Designing a minibinder against LSm1, an Sm-like protein

A binder for this site has to solve several problems at once. The target offers a β-strand whose backbone can pair with a strand from the binder, and a helix beside it with a greasy face. A patch of aromatic side chains lies further along, and acidic and basic residues are scattered around the rim. The binder must therefore match a backbone, cover oily surface and put the right charges at the edges, all with a small fold.

The target is the U6 snRNA-associated Sm-like protein LSm1 from Microsporidia; proteins of this family form ring-shaped assemblies that act on RNA. Everything below, structures and outcomes alike, is computed: each result is a predicted change in binding, and none has been measured.

Target sequence: MNSTLSGTKDYEIFLDNHVVIYLHDGRYMYGVLRSFDQFNNITLEQTVCRIFVGDEYAERRLGLYIIRGENIILIGVSRIKLRDLVKRDYEYVENKLTEVCQNRKI

Starting minibinder, 73 residues: GKKKIRAFWFVNVSKLTRETAENLIEDLKRELKYLDLPKEIRAIKEKIIAQLEKFLNGEPVPPEIKVEVEEEN

Computed backbone of the complex, before any changes:
């Protein structure tokens, strides 16, 4: 008689999964969610910060990382493969993003 | 339903400002344009964009935007 639990905290579905996080300052974080608390503060393992321009990307490894819940805009379980994307140096992609932002009127 | 979720995404609307919503929409649209994404992820991002546009237009949106993709077969 074990029915689906009603009112299960949504963050429980993310535990031990690879997640994508979008922060209020525009950064994307990827990692394995290991814990959360009642304020949605989370702990990620194997954390990387990724930035993308077109089919190119860069990443910066952060390892064990704690994200405060107040900074989380979006969280998702994603199994996106980065095939067909070209990995570049972080500075290269940052510079290219600056050029694109200028052309996009920001 | 059954708990066979292949993907689950949500957005905390209470943390959104107009600027943050506009930036997230722009980022999601760029990804849809330039990345070769799985169909399920494309659908999730498209649904999130639609809800964020409602938010910007002042239309009612839930306090948390949730998009699920259940496991197929």
């Amino acid at each position: 008689m074990n029915s689906t639990l009603s009112g299960t905290k949504d963050y429980e579905i993310f535990l031990d999964n690879h997640v994508v996080i979008y922060l209020h300052d525009g950064r994307y974080m990827y990692g394995v969610l290991r814990s959360f608390d009642q304020f949605n503060n989370i702990t990620l393992e194997q954390t990387v910060c990724r930035i993308f321009v077109g089919d190119e990307y860069a990443e910066r490894r952060l390892g064990l990382y704690i994200i405060r819940g107040e900074n989380i805009i979006l969280i998702g379980v994603s199994r996106i493969k980065l095939r067909d994307l070209v990995k570049r140096d972080y500075e290269y992609v940052e510079n290219k993003l600056t050029e694109v932002c200028q052309n996009r009127k920001i | 339903g059954k708990k066979k979720i292949r993907a689950f995404w949500f957005v905390n609307v209470s943390k959104l400002t107009r600027e943050t919503a506009e930036n997230l929409i722009e980022d999601l649209k760029r990804e849809l344009k330039y990345l070769d994404l799985p169909k399920e992820i494309r659908a999730i991002k498209e649904k999130i964009i639609a809800q964020l546009e409602k938010f910007l237009n002042g239309e009612p949106v839930p306090p948390e935007i949730k998009v699920e993709v259940e496991e197929e077969n």

In the starting model, the binder's first strand runs along the target strand holding Ile73, Ile75 and Val77. Its Phe8 and Phe10 reach the target helix with Ile13 and Phe14, while its first helix faces the target's Tyr22 and Tyr28. Each variant below is compared with the best design so far.

The first variant makes one change in the binder's first strand, W9L. If W9L is introduced into the binder, binding to the target is predicted to weaken. Trp9 lies against the target's Val20, Leu74 and Gly76, and its side chain hydrogen-bonds to the backbone of Val77. The model gives no reliable placement for Leu9. A likely reason for the loss is that leucine is smaller and has no aromatic ring to cover this surface. The starting design stays the best so far.

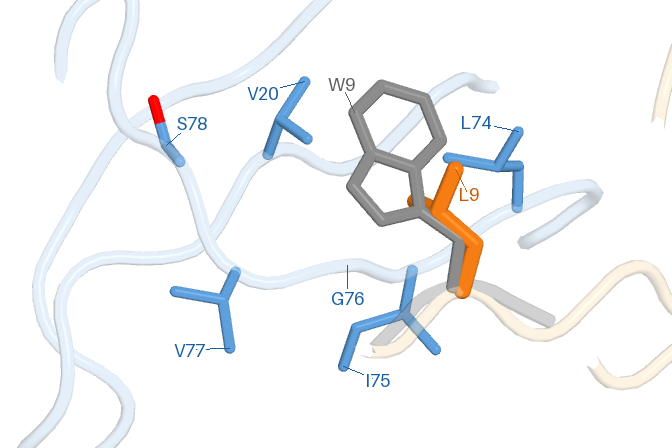
W9L in close-up, with the old side chain in gray, the new one in orange and the target's Val20, Leu74, Ile75, Gly76, Val77 and Ser78 in blue. Each close-up shows one of several predicted models, with close polar atoms joined by dashes; the text goes by what most predictions agree on, which may be fewer bonds.

The next variant combines F8T and N12F in the first strand with E31G in the first helix. Predicted binding by the F8T, N12F, E31G variant trails that of the best design so far by a wide margin. Phe8 covers the target's Ile13 and Phe14, Asn12 pairs through its backbone with Ile73, and Glu31 hydrogen-bonds to Tyr28. None of the replacements is placed with confidence. Polar threonine is probably a poor match for the oily helix, but the three changes can't be separated. The variant is dropped.

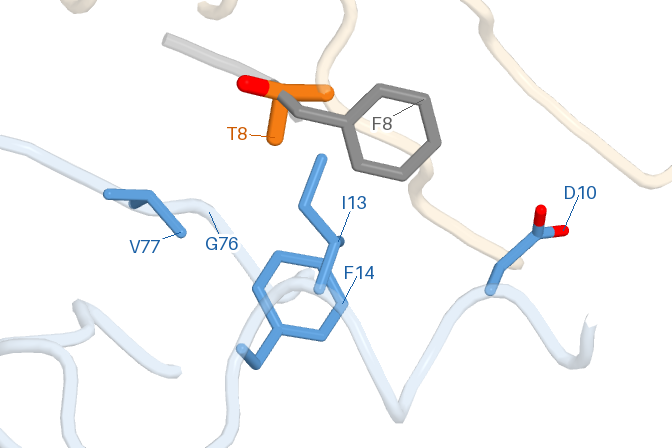
F8T in close-up, laid onto the earlier design's pose, with the target's Asp10, Ile13, Phe14, Gly76 and Val77.

Now I5R, in the loop before the first strand, is paired with A7Y, near that strand's start. With I5R and A7Y, the predicted hold of the binder on the target tightens by a large step. Ala7 only grazes the target's Val77, whereas Tyr7 lies firmly against it. Residue 5 has no steady contact before or after, and the binder's Ile41 loses its contact with Ile80. The larger aromatic side chain at position 7 plausibly helps, though the pair was not split. This variant becomes the best design so far.

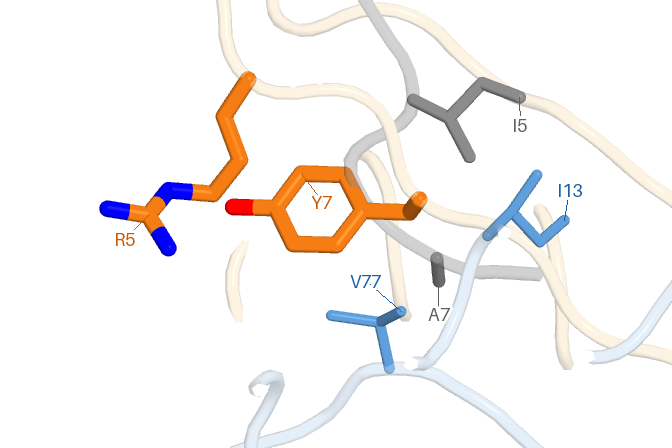
A7Y and I5R in close-up, with the target's Ile13 and Val77.

The following variant carries D27E in the first helix and K66H in the second strand. What D27E and K66H do together, basically, is reduce predicted binding. Asp27 hydrogen-bonds to the target's Tyr22 and touches Tyr28 as well; Glu27 keeps only Tyr28. Lys66 forms a salt bridge with the target's Asp10, and His66 has no steady contact. Losing that charge pair may account for part of the drop. The best design so far is unchanged.

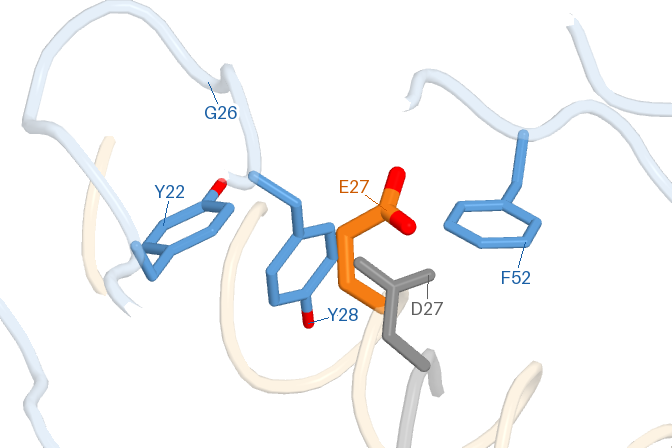
D27E in close-up, with the target's Tyr22, Gly26, Tyr28 and Phe52.

D27E returns, this time with L35M in the loop after the first helix. Predicted affinity class for D27E with L35M: compromised. Glu27 now loses both tyrosines and only brushes the target's Phe52. Met35 gains contacts, adding Phe52 and Leu85 to the Ile80 that Leu35 already touches. Since position 35 reaches more of the target, the longer acid at 27 is the likelier source of the loss, though the two changes came together. This variant isn't carried forward.

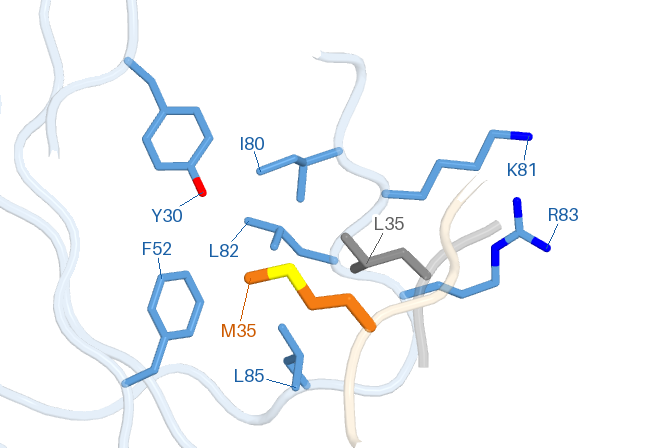
L35M in close-up, with the target's Tyr30, Phe52, Ile80, Lys81, Leu82, Arg83 and Leu85.

Position 12 is tried again, with N12F in the first strand and E31W in the first helix. If N12F and E31W are introduced into the binder, binding to the target is predicted to weaken greatly. Asn12 uses its side chain to reach the backbone of the target's Ile72 and its own backbone to pair with Ile73. Glu31 hydrogen-bonds to Tyr28. Neither new aromatic side chain is placed reliably. Phenylalanine can't replace asparagine's side-chain hydrogen bond, which may explain part of the loss. The earlier design stands.

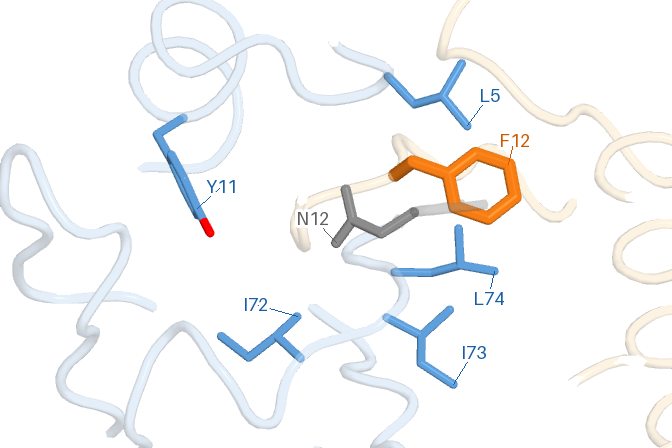
N12F in close-up, with the target's Leu5, Tyr11, Ile72, Ile73 and Leu74.

The next variant brings together F10I in the first strand, E26D in the first helix and E64K in the second strand. Predicted binding by the F10I, E26D, E64K variant surpasses that of the best design so far. Ile10 keeps its backbone pairing with the target's Ile75 and its contact with Asp10 and Phe14, but gives up Ile13 and the side chain of Ile75. Asp26 gains a salt bridge with Arg104. Glu64 sits near Asp10, like charge facing like, and Lys64 turns that into a salt bridge. The improved charge matching is a reasonable explanation, but no single change can take the credit. All three are carried forward.

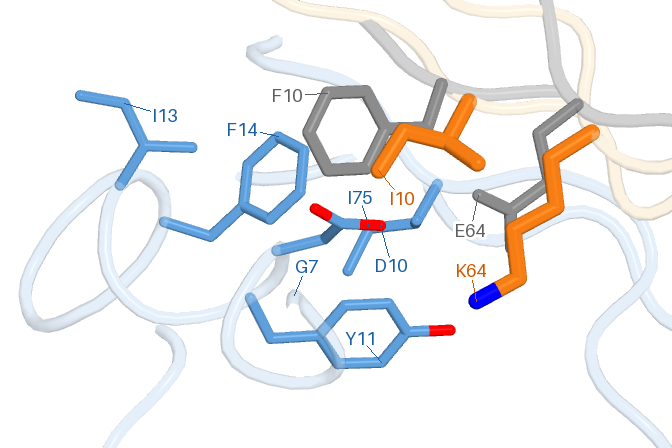
F10I and E64K in close-up, with the target's Gly7, Asp10, Tyr11, Ile13, Phe14 and Ile75.

D36E is a single change in the loop after the first helix. With D36E, the predicted hold of the binder on the target is essentially unchanged. Asp36 forms a salt bridge with the target's Arg83, and Glu36 keeps it while also touching Lys81 and coming near Asp84. The preserved negative charge probably explains the even result. Asp36 stays.

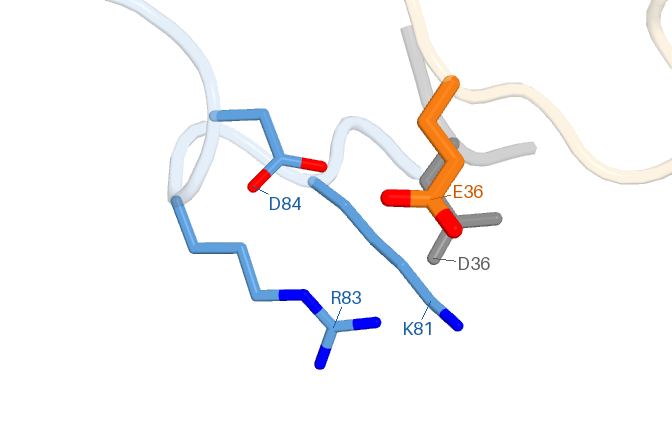
D36E in close-up, with the target's Lys81, Arg83 and Asp84.

R30Q is a single change in the first helix. What R30Q does, basically, is leave predicted binding about as it was. Arg30 sits near the target's Arg104, an unfavorable pairing of like charges, and Gln30 has no steady contact. In the same model, the binder's Asp36 loses its salt bridge with Arg83. Relief at one place may offset loss at the other. Arg30 is kept.

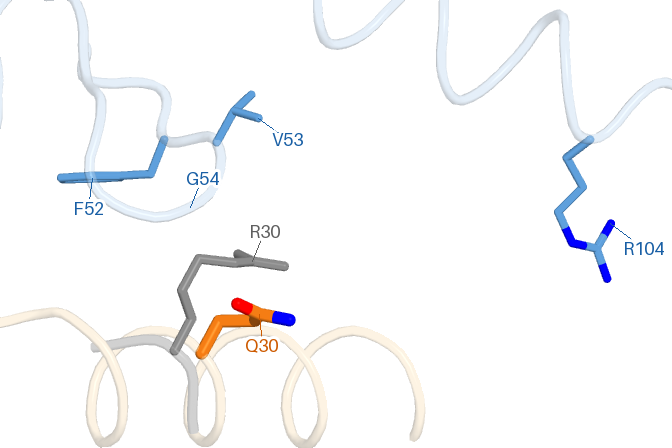
R30Q in close-up, with the target's Phe52, Val53, Gly54 and Arg104.

Another variant joins W9F in the first strand to K64L in the second. Predicted affinity class for W9F with K64L: unaltered. Phe9 loses tryptophan's side-chain hydrogen bond to the backbone of the target's Val77, yet still covers Val20, Leu74 and Gly76 and now touches Val77 too. Leu64 loses the salt bridge with Asp10, while the binder's Lys66 moves against that residue. Retaining an aromatic ring at position 9 may be what spares the design. Neither change is carried forward.

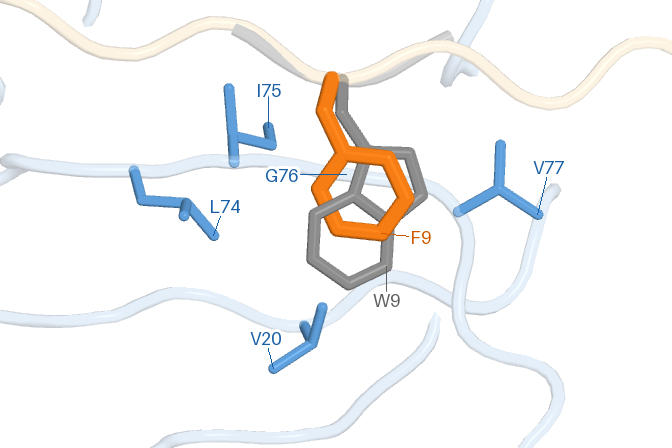
W9F in close-up, with the target's Val20, Leu74, Ile75, Gly76 and Val77.

Three changes follow: R6A in the first strand, Y34R at the end of the first helix and L35R in the loop beyond. If R6A, Y34R and L35R are introduced into the binder, binding to the target is predicted to stay about the same. Arg6 has only slight contact to lose. Tyr34 touches the target's Gly54, Asp55 and Leu85, but Arg34 keeps only Leu85, and Arg35 gives up Leu35's contact there. The binder's Asn12 gains a hydrogen bond to Tyr11, which may compensate. The best design so far remains in place.

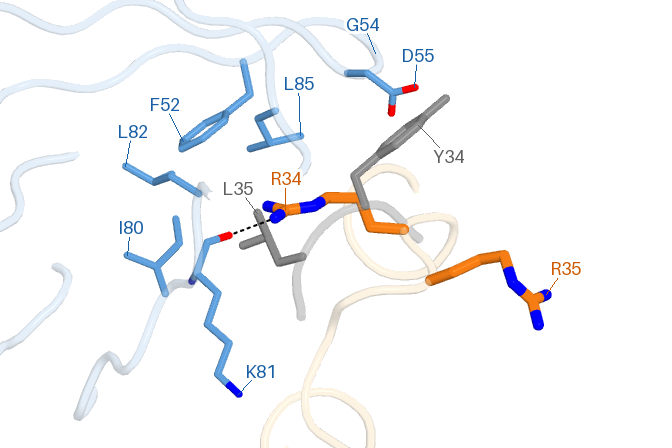
Y34R and L35R in close-up, with the target's Phe52, Gly54, Asp55, Ile80, Lys81, Leu82 and Leu85.

The next variant trims two oily side chains, with L24A in the first helix and I41V in the second. Predicted binding by the L24A, I41V variant trails that of the best design so far. Leu24 rests on the target's Tyr22 and Leu74; Ala24 keeps Tyr22 but loses Leu74. Position 41 has only marginal contact either way. The smaller side chain at 24 probably leaves oily surface less well covered. Both changes are set aside.

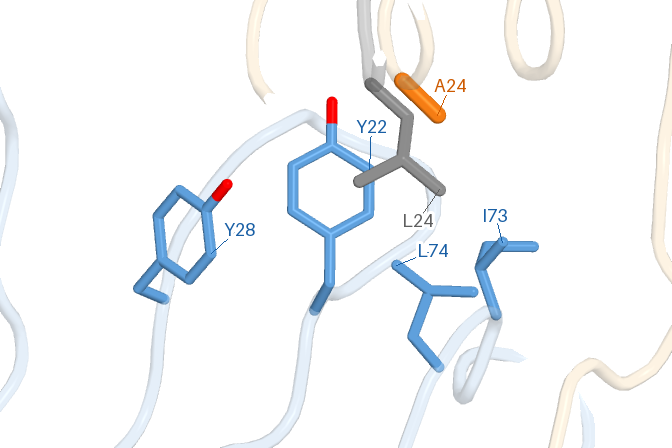
L24A in close-up, with the target's Tyr22, Tyr28, Ile73 and Leu74.

Position 36 is revisited with D36V alone. With D36V, the predicted hold of the binder on the target loosens. Asp36 has its salt bridge with the target's Arg83; Val36 loses it and merely grazes Asp84. Valine has no charge to offer a basic neighbor, which is the likely cost, and it fits with glutamate being tolerated here. Asp36 stays again.

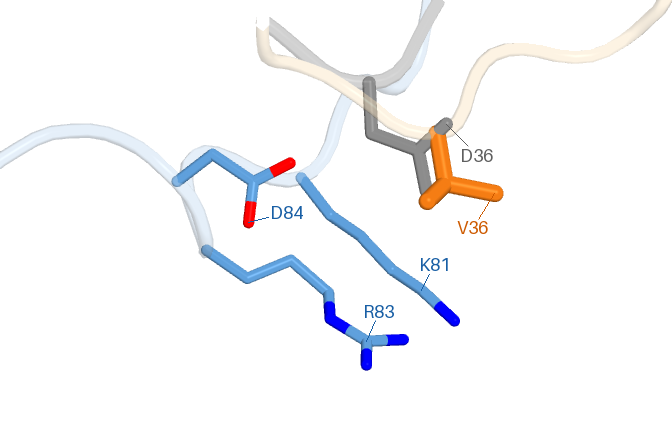
D36V in close-up, with the target's Lys81, Arg83 and Asp84.

L16F, in the loop after the first strand, is combined with E19I in the first helix. What L16F and E19I do together, basically, is reduce predicted binding. On contacts alone this is unexpected: Phe16 sits more firmly on the target's Ile73 than Leu16 does, and Ile19 keeps Lys105 and adds Ile106. Removing a negative charge beside Lys105 may be part of the cost. The variant is not kept.

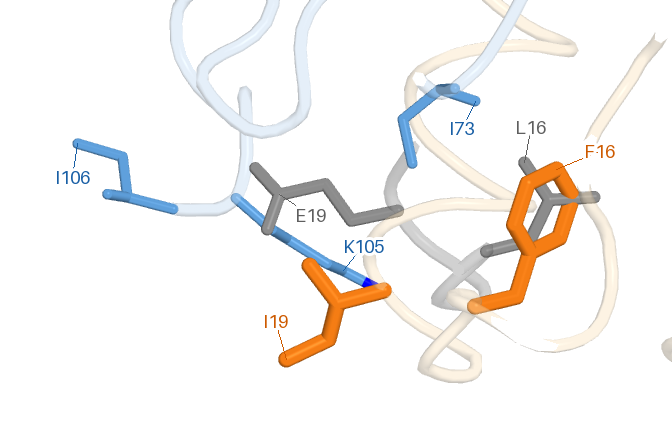
E19I and L16F in close-up, with the target's Ile73, Lys105 and Ile106.

Now F8V in the first strand is combined with Y34F in the first helix and L35G in the loop. Predicted affinity class for F8V with Y34F and L35G: unaltered. Val8 keeps both the contact with the target's Ile13 and Phe14 and the backbone pairing with Val77. Phe34 loses Gly54 and Asp55, and Gly35 loses Leu85. Small losses around 34 and 35 could be masking an effect elsewhere, but this variant alone can't show it. The best design so far doesn't change.

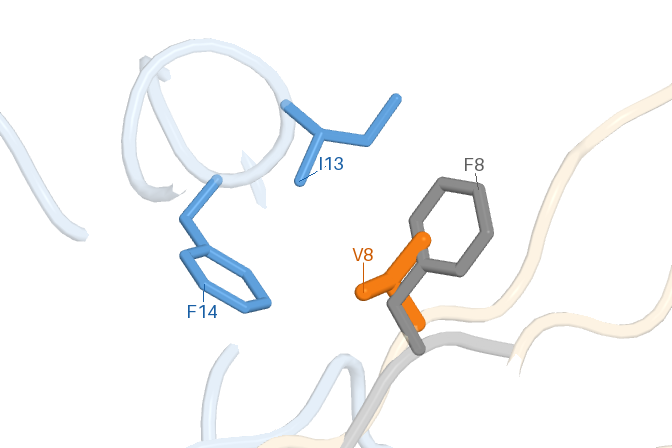
F8V in close-up, from the variant that also carries Y34F and L35G, with the target's Ile13 and Phe14.

F8V is then tried by itself. If F8V alone is introduced into the binder, binding to the target is predicted to improve. Val8 again keeps Phe8's contacts with Ile13, Phe14 and the backbone of Val77. Elsewhere, the binder's Arg6 settles against Ile13 and Leu24 reaches Tyr28, while Asp27 loses Tyr22. A compact oily side chain seems to be enough here, though the contacts don't fully explain the gain. Set beside the previous variant, this suggests that Y34F and L35G together cancel the benefit. F8V is carried forward.

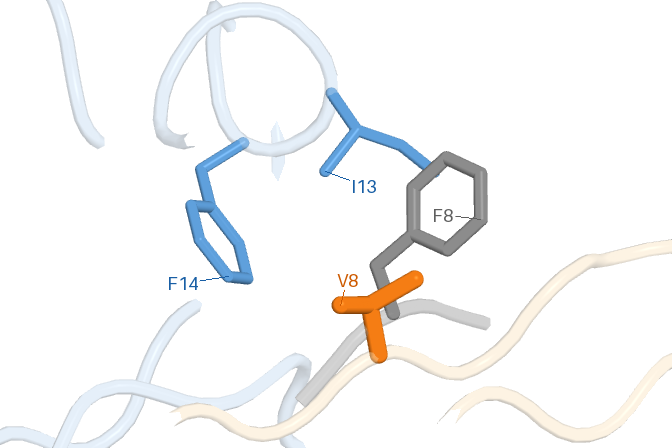
F8V in close-up, as a single change, with the target's Ile13 and Phe14.

The last variant pairs I10A in the first strand with E19Q in the first helix. Predicted binding by the I10A, E19Q variant trails that of the best design so far by a wide margin. Ala10 keeps the backbone pairing with the target's Ile75 but loses Ile10's contact with Asp10 and Phe14. Glu19 has only slight contact with Lys105, and Gln19 has none that is steady. The lost oily bulk at position 10 is the likelier main cause, though the changes were not separated.

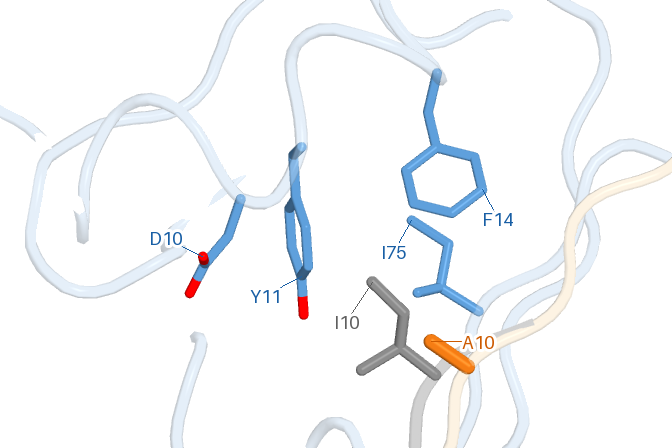
I10A in close-up, with the target's Asp10, Tyr11, Phe14 and Ile75.

The best design overall is therefore the one that F8V completes. It carries I5R, A7Y, F8V, F10I, E26D and E64K, and is predicted to bind far better than the starting design.

Final sequence: GKKKRRYVWIVNVSKLTRETAENLIDDLKRELKYLDLPKEIRAIKEKIIAQLEKFLNGEPVPPKIKVEVEEEN

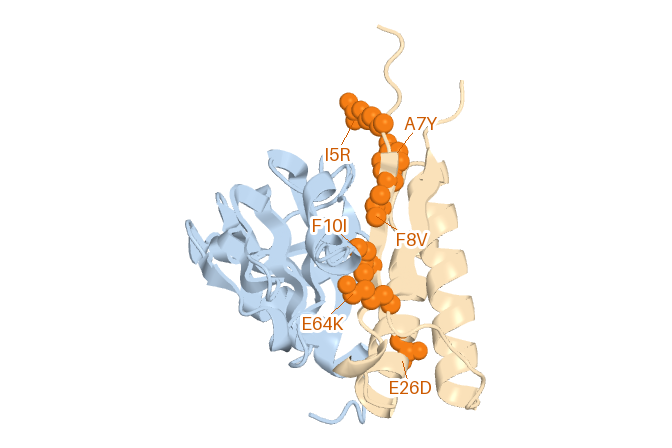
The whole final complex, with the target in pale blue, the binder in pale orange and the side chains that differ from the start as orange spheres.

What this target wants from a binder, as far as the predictions go, is first a strand that pairs with its Ile73, Ile75 and Val77. Pairing isn't sufficient, since the I10A variant keeps its bond to Ile75 and still falls far behind. The side chains along that strand matter as well. Position 7 appears to favor a large aromatic. Positions 8 and 10 favor compact, branched, oily residues against the target's helix: valine at 8 is supported by a single change, isoleucine at 10 only by combinations. Position 9 favors an aromatic, with tryptophan the safe choice and phenylalanine tolerated in the one combination tried. Asparagine suits position 12, where phenylalanine accompanies a large predicted loss both times, always alongside a change at Glu31.

On the first helix, the predictions favor leucine at 24 and aspartate rather than glutamate at 27, though neither was tested alone. Asp27's contact with Tyr22 can't be the whole story, because the F8V variant loses it and still improves.

At the rim, charge should oppose charge. Lysines at 64 and 66 suit the target's Asp10, although losing Lys64 along with W9F makes little predicted difference. An acid at 26 can meet Arg104, and position 36 favors an acid of either length near the basic residues around Arg83. That particular salt bridge comes and goes between models, so it is the charge, more than one fixed contact, that the predictions support. Positions 34 and 35 look more forgiving, but not free.

The things to avoid are polar or undersized side chains facing the oily helix, a non-aromatic residue at 9, an uncharged one at 36, and the assumption that more contacts always mean stronger predicted binding.